Redesigning a Small Protein Binder for a DUF397 Domain, Step by Step

The target is a DUF397 domain-containing protein from Pseudonocardia, and the sequence used may be one domain of it. The binder is a minibinder of 85 residues.

Target sequence: MDGAPTQWMGEFDMHHEDRNGLSAALLPGAVWRKSSFSGHQGNCVEVAELESGEVAVRNSRFPTGPALVFTPAEWTAFVGGVEQGEFPA
Starting binder sequence: GPEYLFPGRVAAFRPDYRPAEIDLEDAPPGIFMRGPYALLIFRTSPDRVDVFRLSARGGELNILDAEDVPLAEAERLAREFLAAQ

Here is the predicted structure of the unmutated complex.
Amino acid sequence: MDGAPTQWMGEFDMHHEDRNGLSAALLPGAVWRKSSFSGHQGNCVEVAELESGEVAVRNSRFPTGPALVFTPAEWTAFVGGVEQGEFPA
Amino acid sequence: GPEYLFPGRVAAFRPDYRPAEIDLEDAPPGIFMRGPYALLIFRTSPDRVDVFRLSARGGELNILDAEDVPLAEAERLAREFLAAQ
């Protein structure tokens, strides 16, 4: 065993707590659906709520491409109307 | 103050964050937030991205704002998005 930190299963294990950019096909438990933010036609984003409370979005043009992941606080601010909900520390 | 969780992310809630720290070459494409709006940058190839604008308000659509553009263009769009306050 080398002295460097081991990436469990290689590139699949996120050791930085940041899943942003991970392939959308690799997010465990993700159930992707078109969001209410999307039209019925054309390019859109798809959304999956993760068990961690994070919300993942993917580019419908590349459903196995990189996902972008909102933290729960980011998602709450985005969907909840942030004029009263500036995030306190 | 409470305006920062992470540099590139918190700027969307407190737009006084300066985007001098936007660097798309060494990081996954990011999320930039401004109130009920978000700019999403999805990498499509090593040096190209798609850029979407999202609105959390009901009845509004996602807009593919830029398709298959270089990272430098996405950086410019992100700076404009944050400055639109």

The starting binder met the target mainly through four strands. In strand 1, Ile31 lay against target Leu68, Val69 and Phe70, and Met33 against target Phe70, Glu74 and Phe78. In strand 2, Phe42 covered target Val57, Arg58, Asn59 and Leu68. In strand 3, Phe52 sat over target Asn43, Cys44, Val45 and Asn59, while Asp50 formed a salt bridge with target Arg61, as did Glu67 in strand 4. Outside the strands, the loop residue Arg9 paired with target Glu74.

Every structure here, and every verdict on binding drawn from it, was computed; nothing was measured. Each step changed the best design so far, and its mutations were kept only if the result was predicted to bind better.

Step 1. The mutations were P29V and F52Y, in strands 1 and 3. The backbone of Pro29 hydrogen-bonded to target Asn20, and Phe52 covered target Asn43, Cys44, Val45 and Asn59. The pair was annotated as probably a better binder, and it became the best design so far. Val29 now rested on target Pro66. Tyr52 kept most of its contacts, lost Asn43, and gained a hydrogen bond to target Asn59. A likely reason is that tyrosine keeps the aromatic ring and adds a polar group beside a polar asparagine, though the two mutations were not separated.

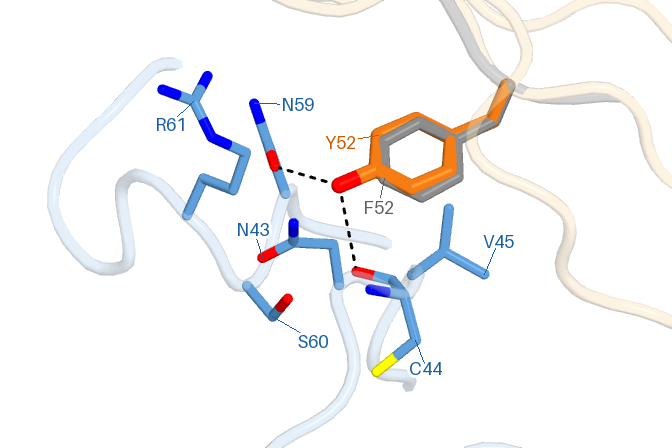
F52Y in close-up, with the old side chain in gray, the new one in orange and target residues, including Asn43, Cys44, Val45 and Asn59, in blue. Each close-up shows one of several predicted models, with close polar atoms joined by dashes; the discussion ignores those that don't recur across predictions.

Step 2. The single mutation was L61Y, at the start of strand 4, where Leu61 only grazed target Val45. Relative to the best design so far, L61Y was predicted to weaken the association with the target greatly, so Leu61 stayed. The binder could no longer be placed with confidence, leaving no new contacts to read. The old contact was too slight to explain so large a loss; perhaps the bulkier tyrosine did not fit.

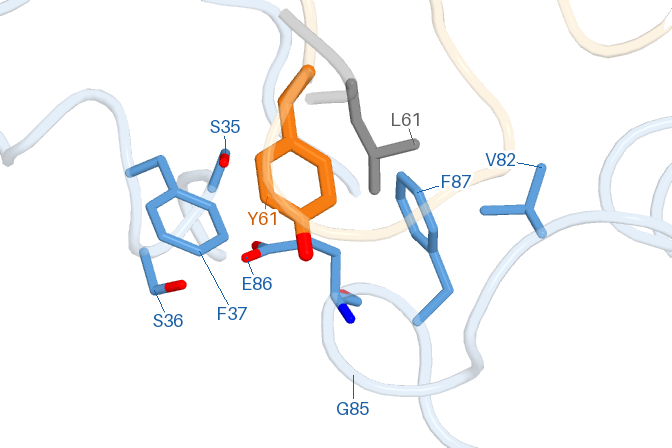
L61Y in close-up, with target Ser35, Ser36, Phe37, Val82 and Phe87 among the residues drawn.

Step 3. Three mutations came together: D16R, V29Y and Y52F. Asp16, in a loop, had no steady contact with the target; Val29 lay on target Pro66; Tyr52 held target Asn59 by a hydrogen bond as well as covering Cys44 and Val45. The trio was predicted to weaken binding, and was dropped. Tyr29 leaned on target Asn20 and Leu68 instead, and Phe52 kept its neighbors but not the hydrogen bond. Losing that polar contact may have contributed, but the trial cannot single it out.

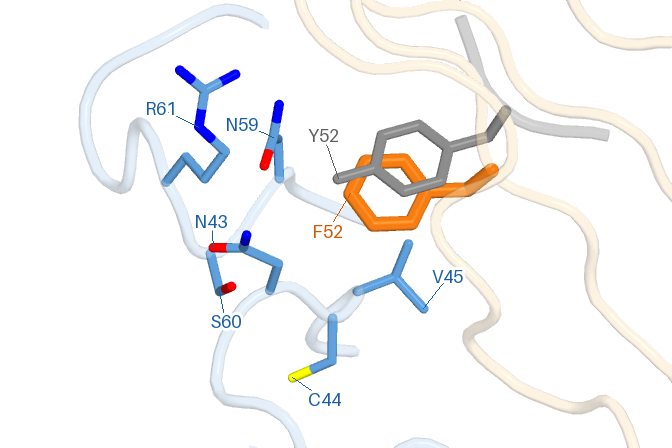
Y52F in close-up, with target Asn43, Cys44, Val45, Asn59 and Arg61 among the residues drawn.

Step 4. The mutations were G8V, E21N and L24F, all in loops, at positions with no steady contact with the target. With them in place, the binder was expected to bind the target far worse, and the best design so far was unchanged. No confident placement emerged. The contacts do not explain this; one possibility is that the changes disturbed the binder's own fold, since valine, for example, is much bulkier than glycine.

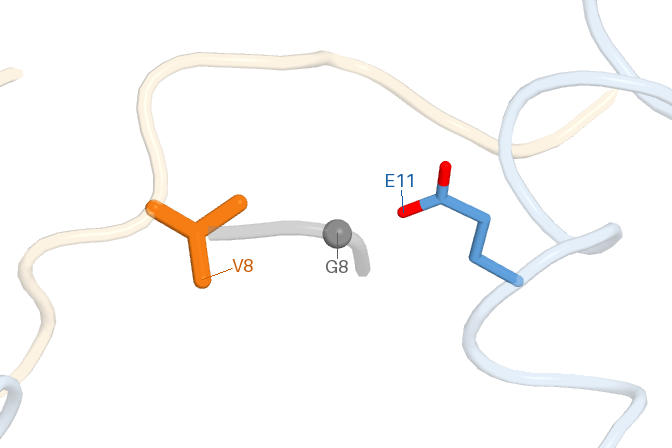
G8V in close-up, with target Glu11 drawn.

Step 5. V10H and R14M altered one loop region. Val10 had no steady contact, while Arg14 rested on target Trp8. Introduced into this binder, the pair was predicted to be a neutral change for binding, and it was not carried forward. His10 lightly met target Glu74, and Met14 touched nothing steadily. The contact with Trp8 was therefore perhaps of little value to the binder.

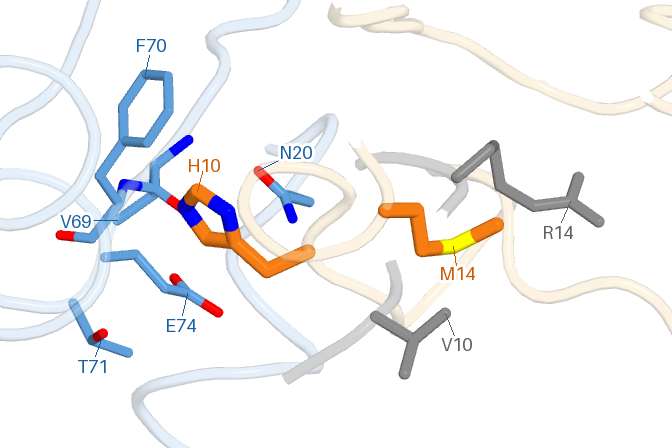
V10H and R14M in close-up, with target Asn20, Val69, Phe70, Thr71 and Glu74 drawn.

Step 6. P36K changed a loop residue between strands 1 and 2 that had no steady contact with the target. It yielded a binder predicted to grip the target about as firmly as the best design so far, which stayed in place. Lys36 made slight contact with target Val82 and Gly85, while Leu54 of the binder lost its hold on target Val45. The new touches were probably too light to matter much.

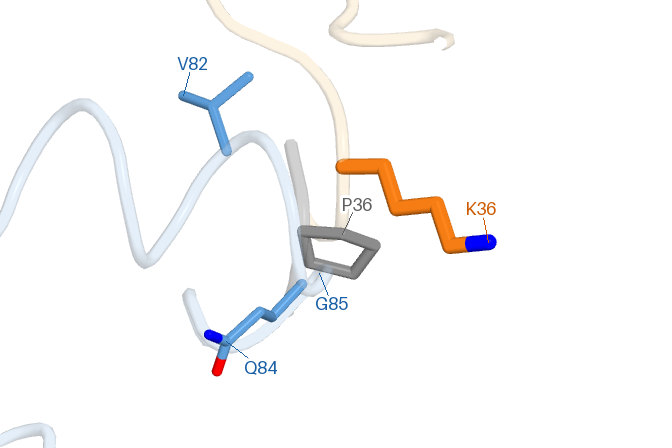
P36K in close-up, with target Val82, Gln84 and Gly85 drawn.

Step 7. N62E was tried alone in strand 4. Asn62 lay against target Cys44 and Val45, and its side chain hydrogen-bonded to the backbone of Val45. The annotation was probably a neutral change, so Asn62 stayed for now. Glu62 reached no target residue steadily, while neighboring Leu61 settled on target Ser38. The contacts of Asn62 thus seem dispensable, perhaps because the shifted pose made up for them.

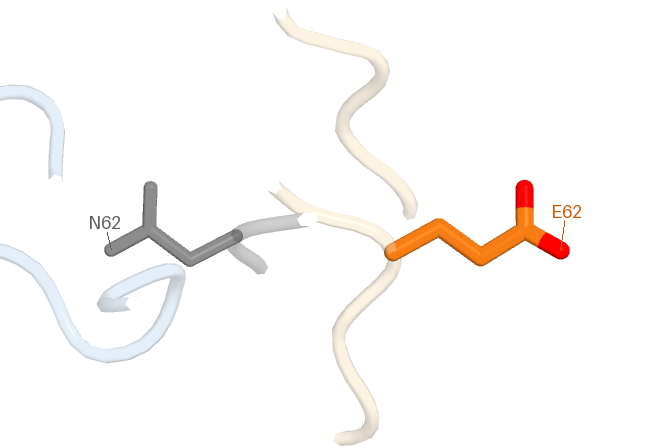
N62E in close-up, with no target residue near enough to be drawn.

Step 8. R14Y was combined with D50E. Arg14 rested on target Trp8, and Asp50, in strand 3, held target Asn59 by a hydrogen bond and Arg61 by a salt bridge. Relative to the best design so far, the pair was predicted to weaken the association with the target greatly, and it was rejected. No confident pose remained to inspect. Glutamate keeps the negative charge but is longer, which may have suited this spot poorly; R14Y could also be to blame.

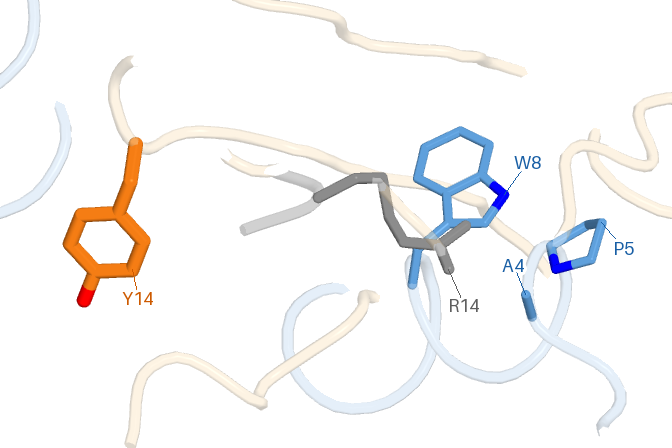
R14Y in close-up, with target Ala4, Pro5 and Trp8 drawn.

Step 9. I31R and A56S fell in strands 1 and 3. Ile31 covered target Leu68 and Phe70, and Ala56 sat on target Val82. Together they were predicted to weaken binding severely, and neither was kept. The binder's placement became uncertain. The likely reason is that I31R set a charged side chain against a greasy patch, though A56S was not tested apart from it.

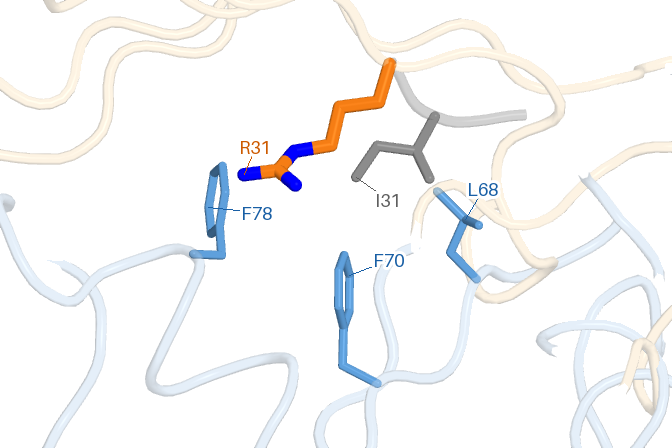
I31R in close-up, with target Leu68, Phe70 and Phe78 drawn.

Step 10. F6P joined N62E. Phe6, in a loop, had no steady contact with the target, and Asn62 again held target Cys44 and Val45. With both in place, the binder was expected to bind the target about the same, and the best design so far stood. Neither new residue made steady contact. Leu61 moved onto target Phe78, while Leu54, Leu64 and Glu67 lost their contacts with target Val45, Asn43 and Arg61 respectively. These gains and losses may roughly have balanced.

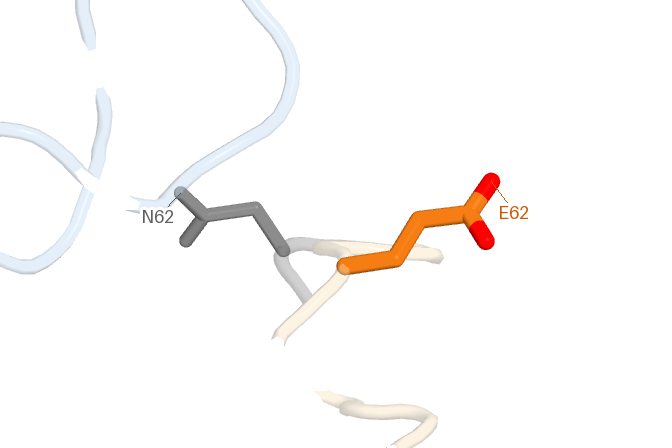
N62E, here alongside F6P, in close-up, with no target residue near enough to be drawn.

Step 11. The mutations were R9K, in a loop, and A38G, in strand 2. Arg9 now only brushed target Glu74, and Ala38 lay on target Phe78. Introduced into this binder, the pair was predicted to be a neutral change for binding, and it was set aside. Lys9 and Gly38 had no steady contacts, and Leu54 lost target Val45, but Ile31 reached target Phe78. That new nonpolar contact may have offset the loss at position 38.

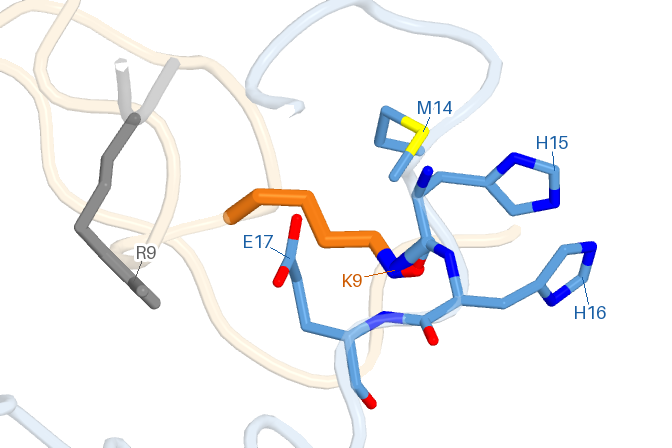
R9K in close-up, with target Met14, His15, His16 and Glu17 drawn.

Step 12. I31V, M33R and N62H were made together. Ile31 covered target Leu68 and Phe70, Met33 lay on target Phe78, and Asn62 held target Cys44 and Val45. The trio yielded a binder predicted to grip the target far less firmly than the best design so far, so it was discarded. It had no reliable pose. M33R, which put a charge where a nonpolar side chain had faced a phenylalanine, is a plausible cause, but not an isolated one.

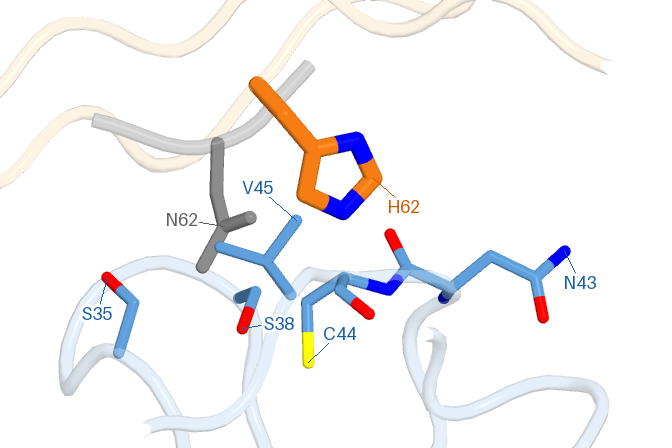
N62H in close-up, with target Ser35, Ser38, Asn43, Cys44 and Val45 drawn.

Step 13. The mutations were R14H, G30D and A38P. Arg14 rested on target Trp8, Gly30 in strand 1 had no steady contact, and Ala38 in strand 2 lay on target Phe78. The annotation was probably a much worse binder, and nothing was carried forward. The pose was again uncertain. Proline tends to disrupt strands, which may explain part of the result, since A38G had been tolerated in Step 11.

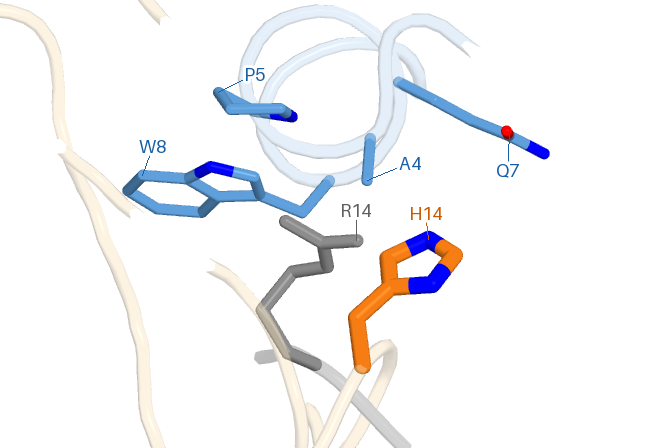
R14H in close-up, with target Ala4, Pro5, Gln7 and Trp8 drawn.

Step 14. A12G, M33A and N62E were combined. Ala12 merely grazed target Trp8, Met33 lay on target Phe78, and Asn62 held target Cys44 and Val45. Relative to the best design so far, the trio was predicted to strengthen the association with the target, and all three were kept. Ala33 now met target Phe87, Arg34 reached Ala89, Phe6 met Phe70 and Ile31 met Phe78. Glu62 only skimmed target Ser36, and several contacts with Val45 and Asn43 were lost. The smaller Ala33 may have allowed a closer approach near Phe87, but the credit cannot be divided.

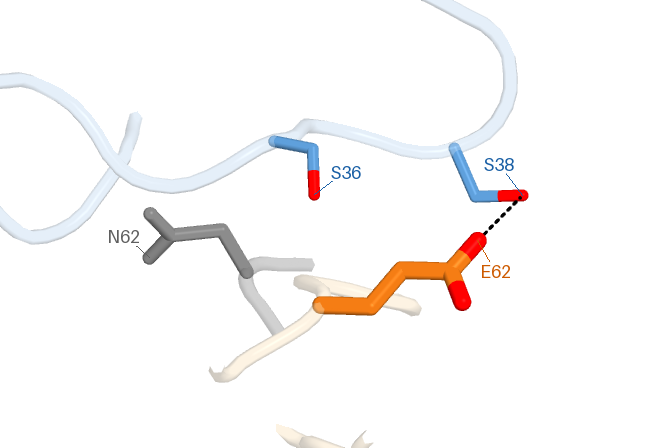
N62E, here alongside A12G and M33A, in close-up, with target Ser36 and Ser38 drawn.

Step 15. V29P and A33M put back the starting residues at two positions in strand 1. Val29 lay on target Pro66 and Leu68, and Ala33 on target Phe87. The pair was predicted to weaken binding greatly, and was rejected. The backbone of Pro29 bonded to target Asn20 and Arg9 paired with target Glu74, but Met33 returned to target Phe78, and contacts with target Phe87 and Ala89 disappeared. The bulkier methionine may have displaced this end of the binder.

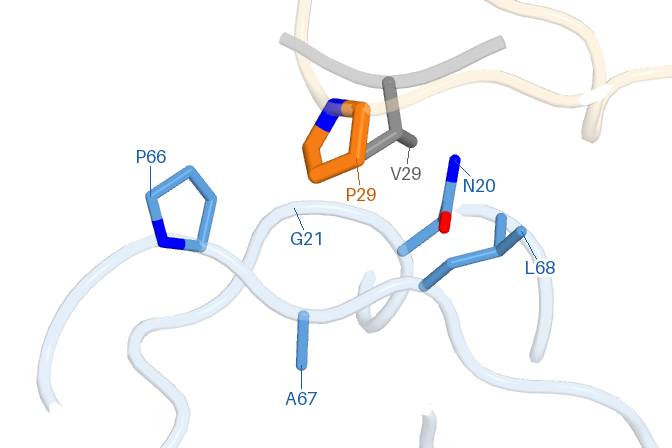
V29P in close-up, with target Asn20, Gly21, Pro66, Ala67 and Leu68 drawn.

Step 16. S55T was a single, small change in strand 3, where Ser55 just grazed target Val82. With it in place, the binder was expected to bind the target better, and Thr55 was kept. Thr55 touched Val82 as lightly as before. Elsewhere, Leu5 met target Glu74 and Ala56 met target Val79, while Leu40 lost target Val45. Threonine adds a little nonpolar bulk, but the contacts do not clearly account for the gain.

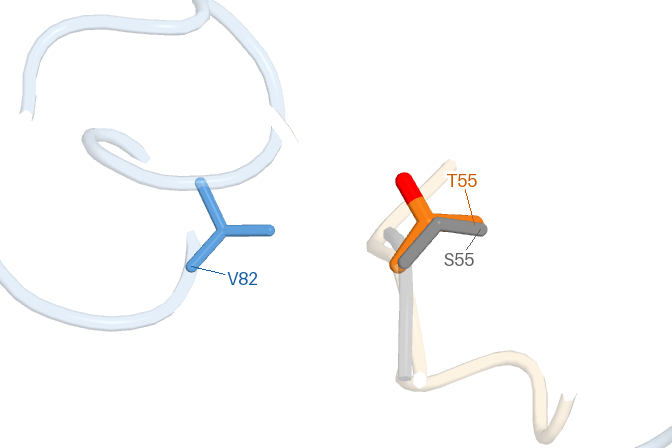
S55T in close-up, with target Val82 drawn.

Step 17. F42S and T55L came next, in strands 2 and 3. Phe42 spread over target Val45, Val57, Arg58 and Asn59, and Thr55 grazed target Val82. Introduced into this binder, the pair was predicted to be a severe setback for binding, and it was dropped. Ser42 kept only target Asn59, gaining a hydrogen bond to it, and Leu55 had no steady contact. A small polar serine probably could not replace the broad nonpolar cover of phenylalanine, though T55L may have contributed.

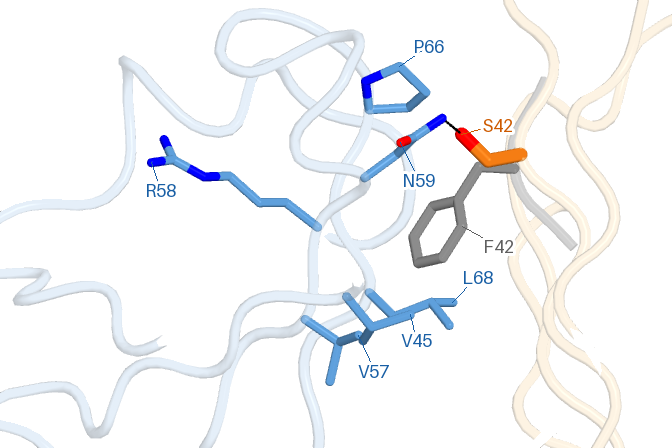
F42S in close-up, with target Val45, Val57, Arg58, Asn59, Pro66 and Leu68 drawn.

Step 18. F42I, R43Y and A66K were tried together. Phe42 had the same broad contacts, Arg43 lightly met target Pro66, and Ala66 in strand 4 grazed target Asn43. The trio yielded a binder predicted to grip the target far less firmly than the best design so far, which therefore stood. Ile42 still covered target Val57, Arg58, Asn59 and Leu68, and Tyr43 lay on target Phe62 and Pro66. Lys66, however, came close to target Arg61, and repulsion between the two positive charges may have hurt.

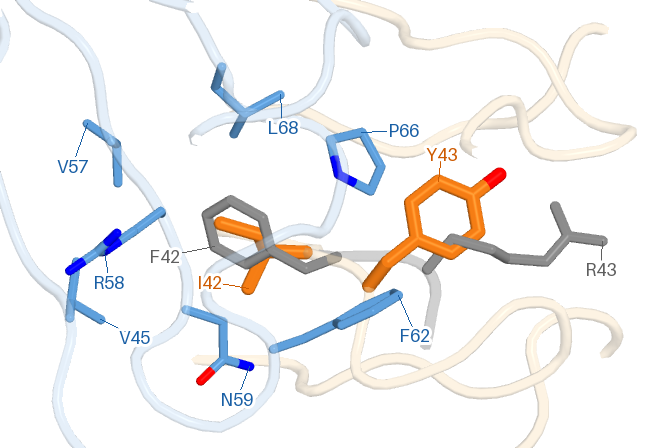
F42I and R43Y in close-up, with target Val45, Val57, Arg58, Asn59, Phe62, Pro66 and Leu68 drawn.

The overall best was the design from Step 16, carrying A12G, P29V, M33A, F52Y, S55T and N62E. It was predicted to bind far better than the starting design, with a confidently modelled interface.

Final binder sequence: GPEYLFPGRVAGFRPDYRPAEIDLEDAPVGIFARGPYALLIFRTSPDRVDVYRLTARGGELEILDAEDVPLAEAERLAREFLAAQ

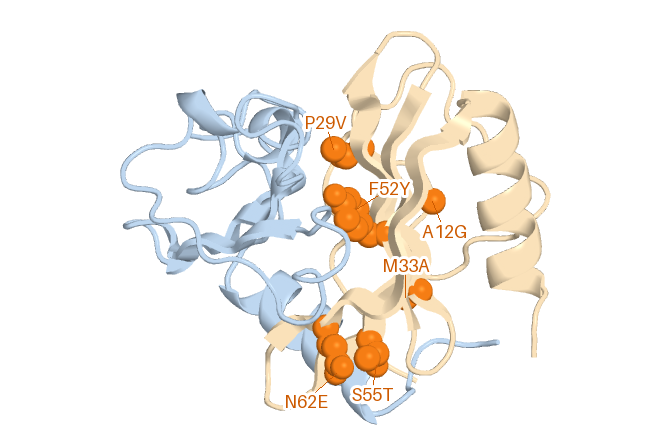
The whole final complex, with the target in pale blue, the binder in pale orange and the side chains that differ from the start as orange spheres.

What this target wants from a binder, as far as the predictions go, is a nonpolar face bordered by well-placed polar contacts. On strand 1, they favor nonpolar side chains: valine at 29 against target Pro66 and Leu68, isoleucine at 31 against Phe70 and Phe78, and small alanine at 33 beside Phe87. Arginine at 31 or 33 appeared only in designs that fared far worse. On strand 2, phenylalanine at 42 is favored over target Val45, Val57, Arg58 and Asn59; serine and isoleucine both accompanied large losses, always with other mutations present.

On strand 3, tyrosine at 52 offers a ring for target Val45 and a hydrogen bond to Asn59. Asp50 answers target Arg61 with a negative charge, as does Asp68 on strand 4, so added positive charge nearby is best avoided. Leucine at 61 should stay, since tyrosine there, tested alone, was costly. Position 62 is more forgiving: glutamate alone was neutral. Proline at 38 looks risky, while glycine was tolerated. Finally, loop residues that do not touch the target are not automatically free to change, as Step 4 suggests.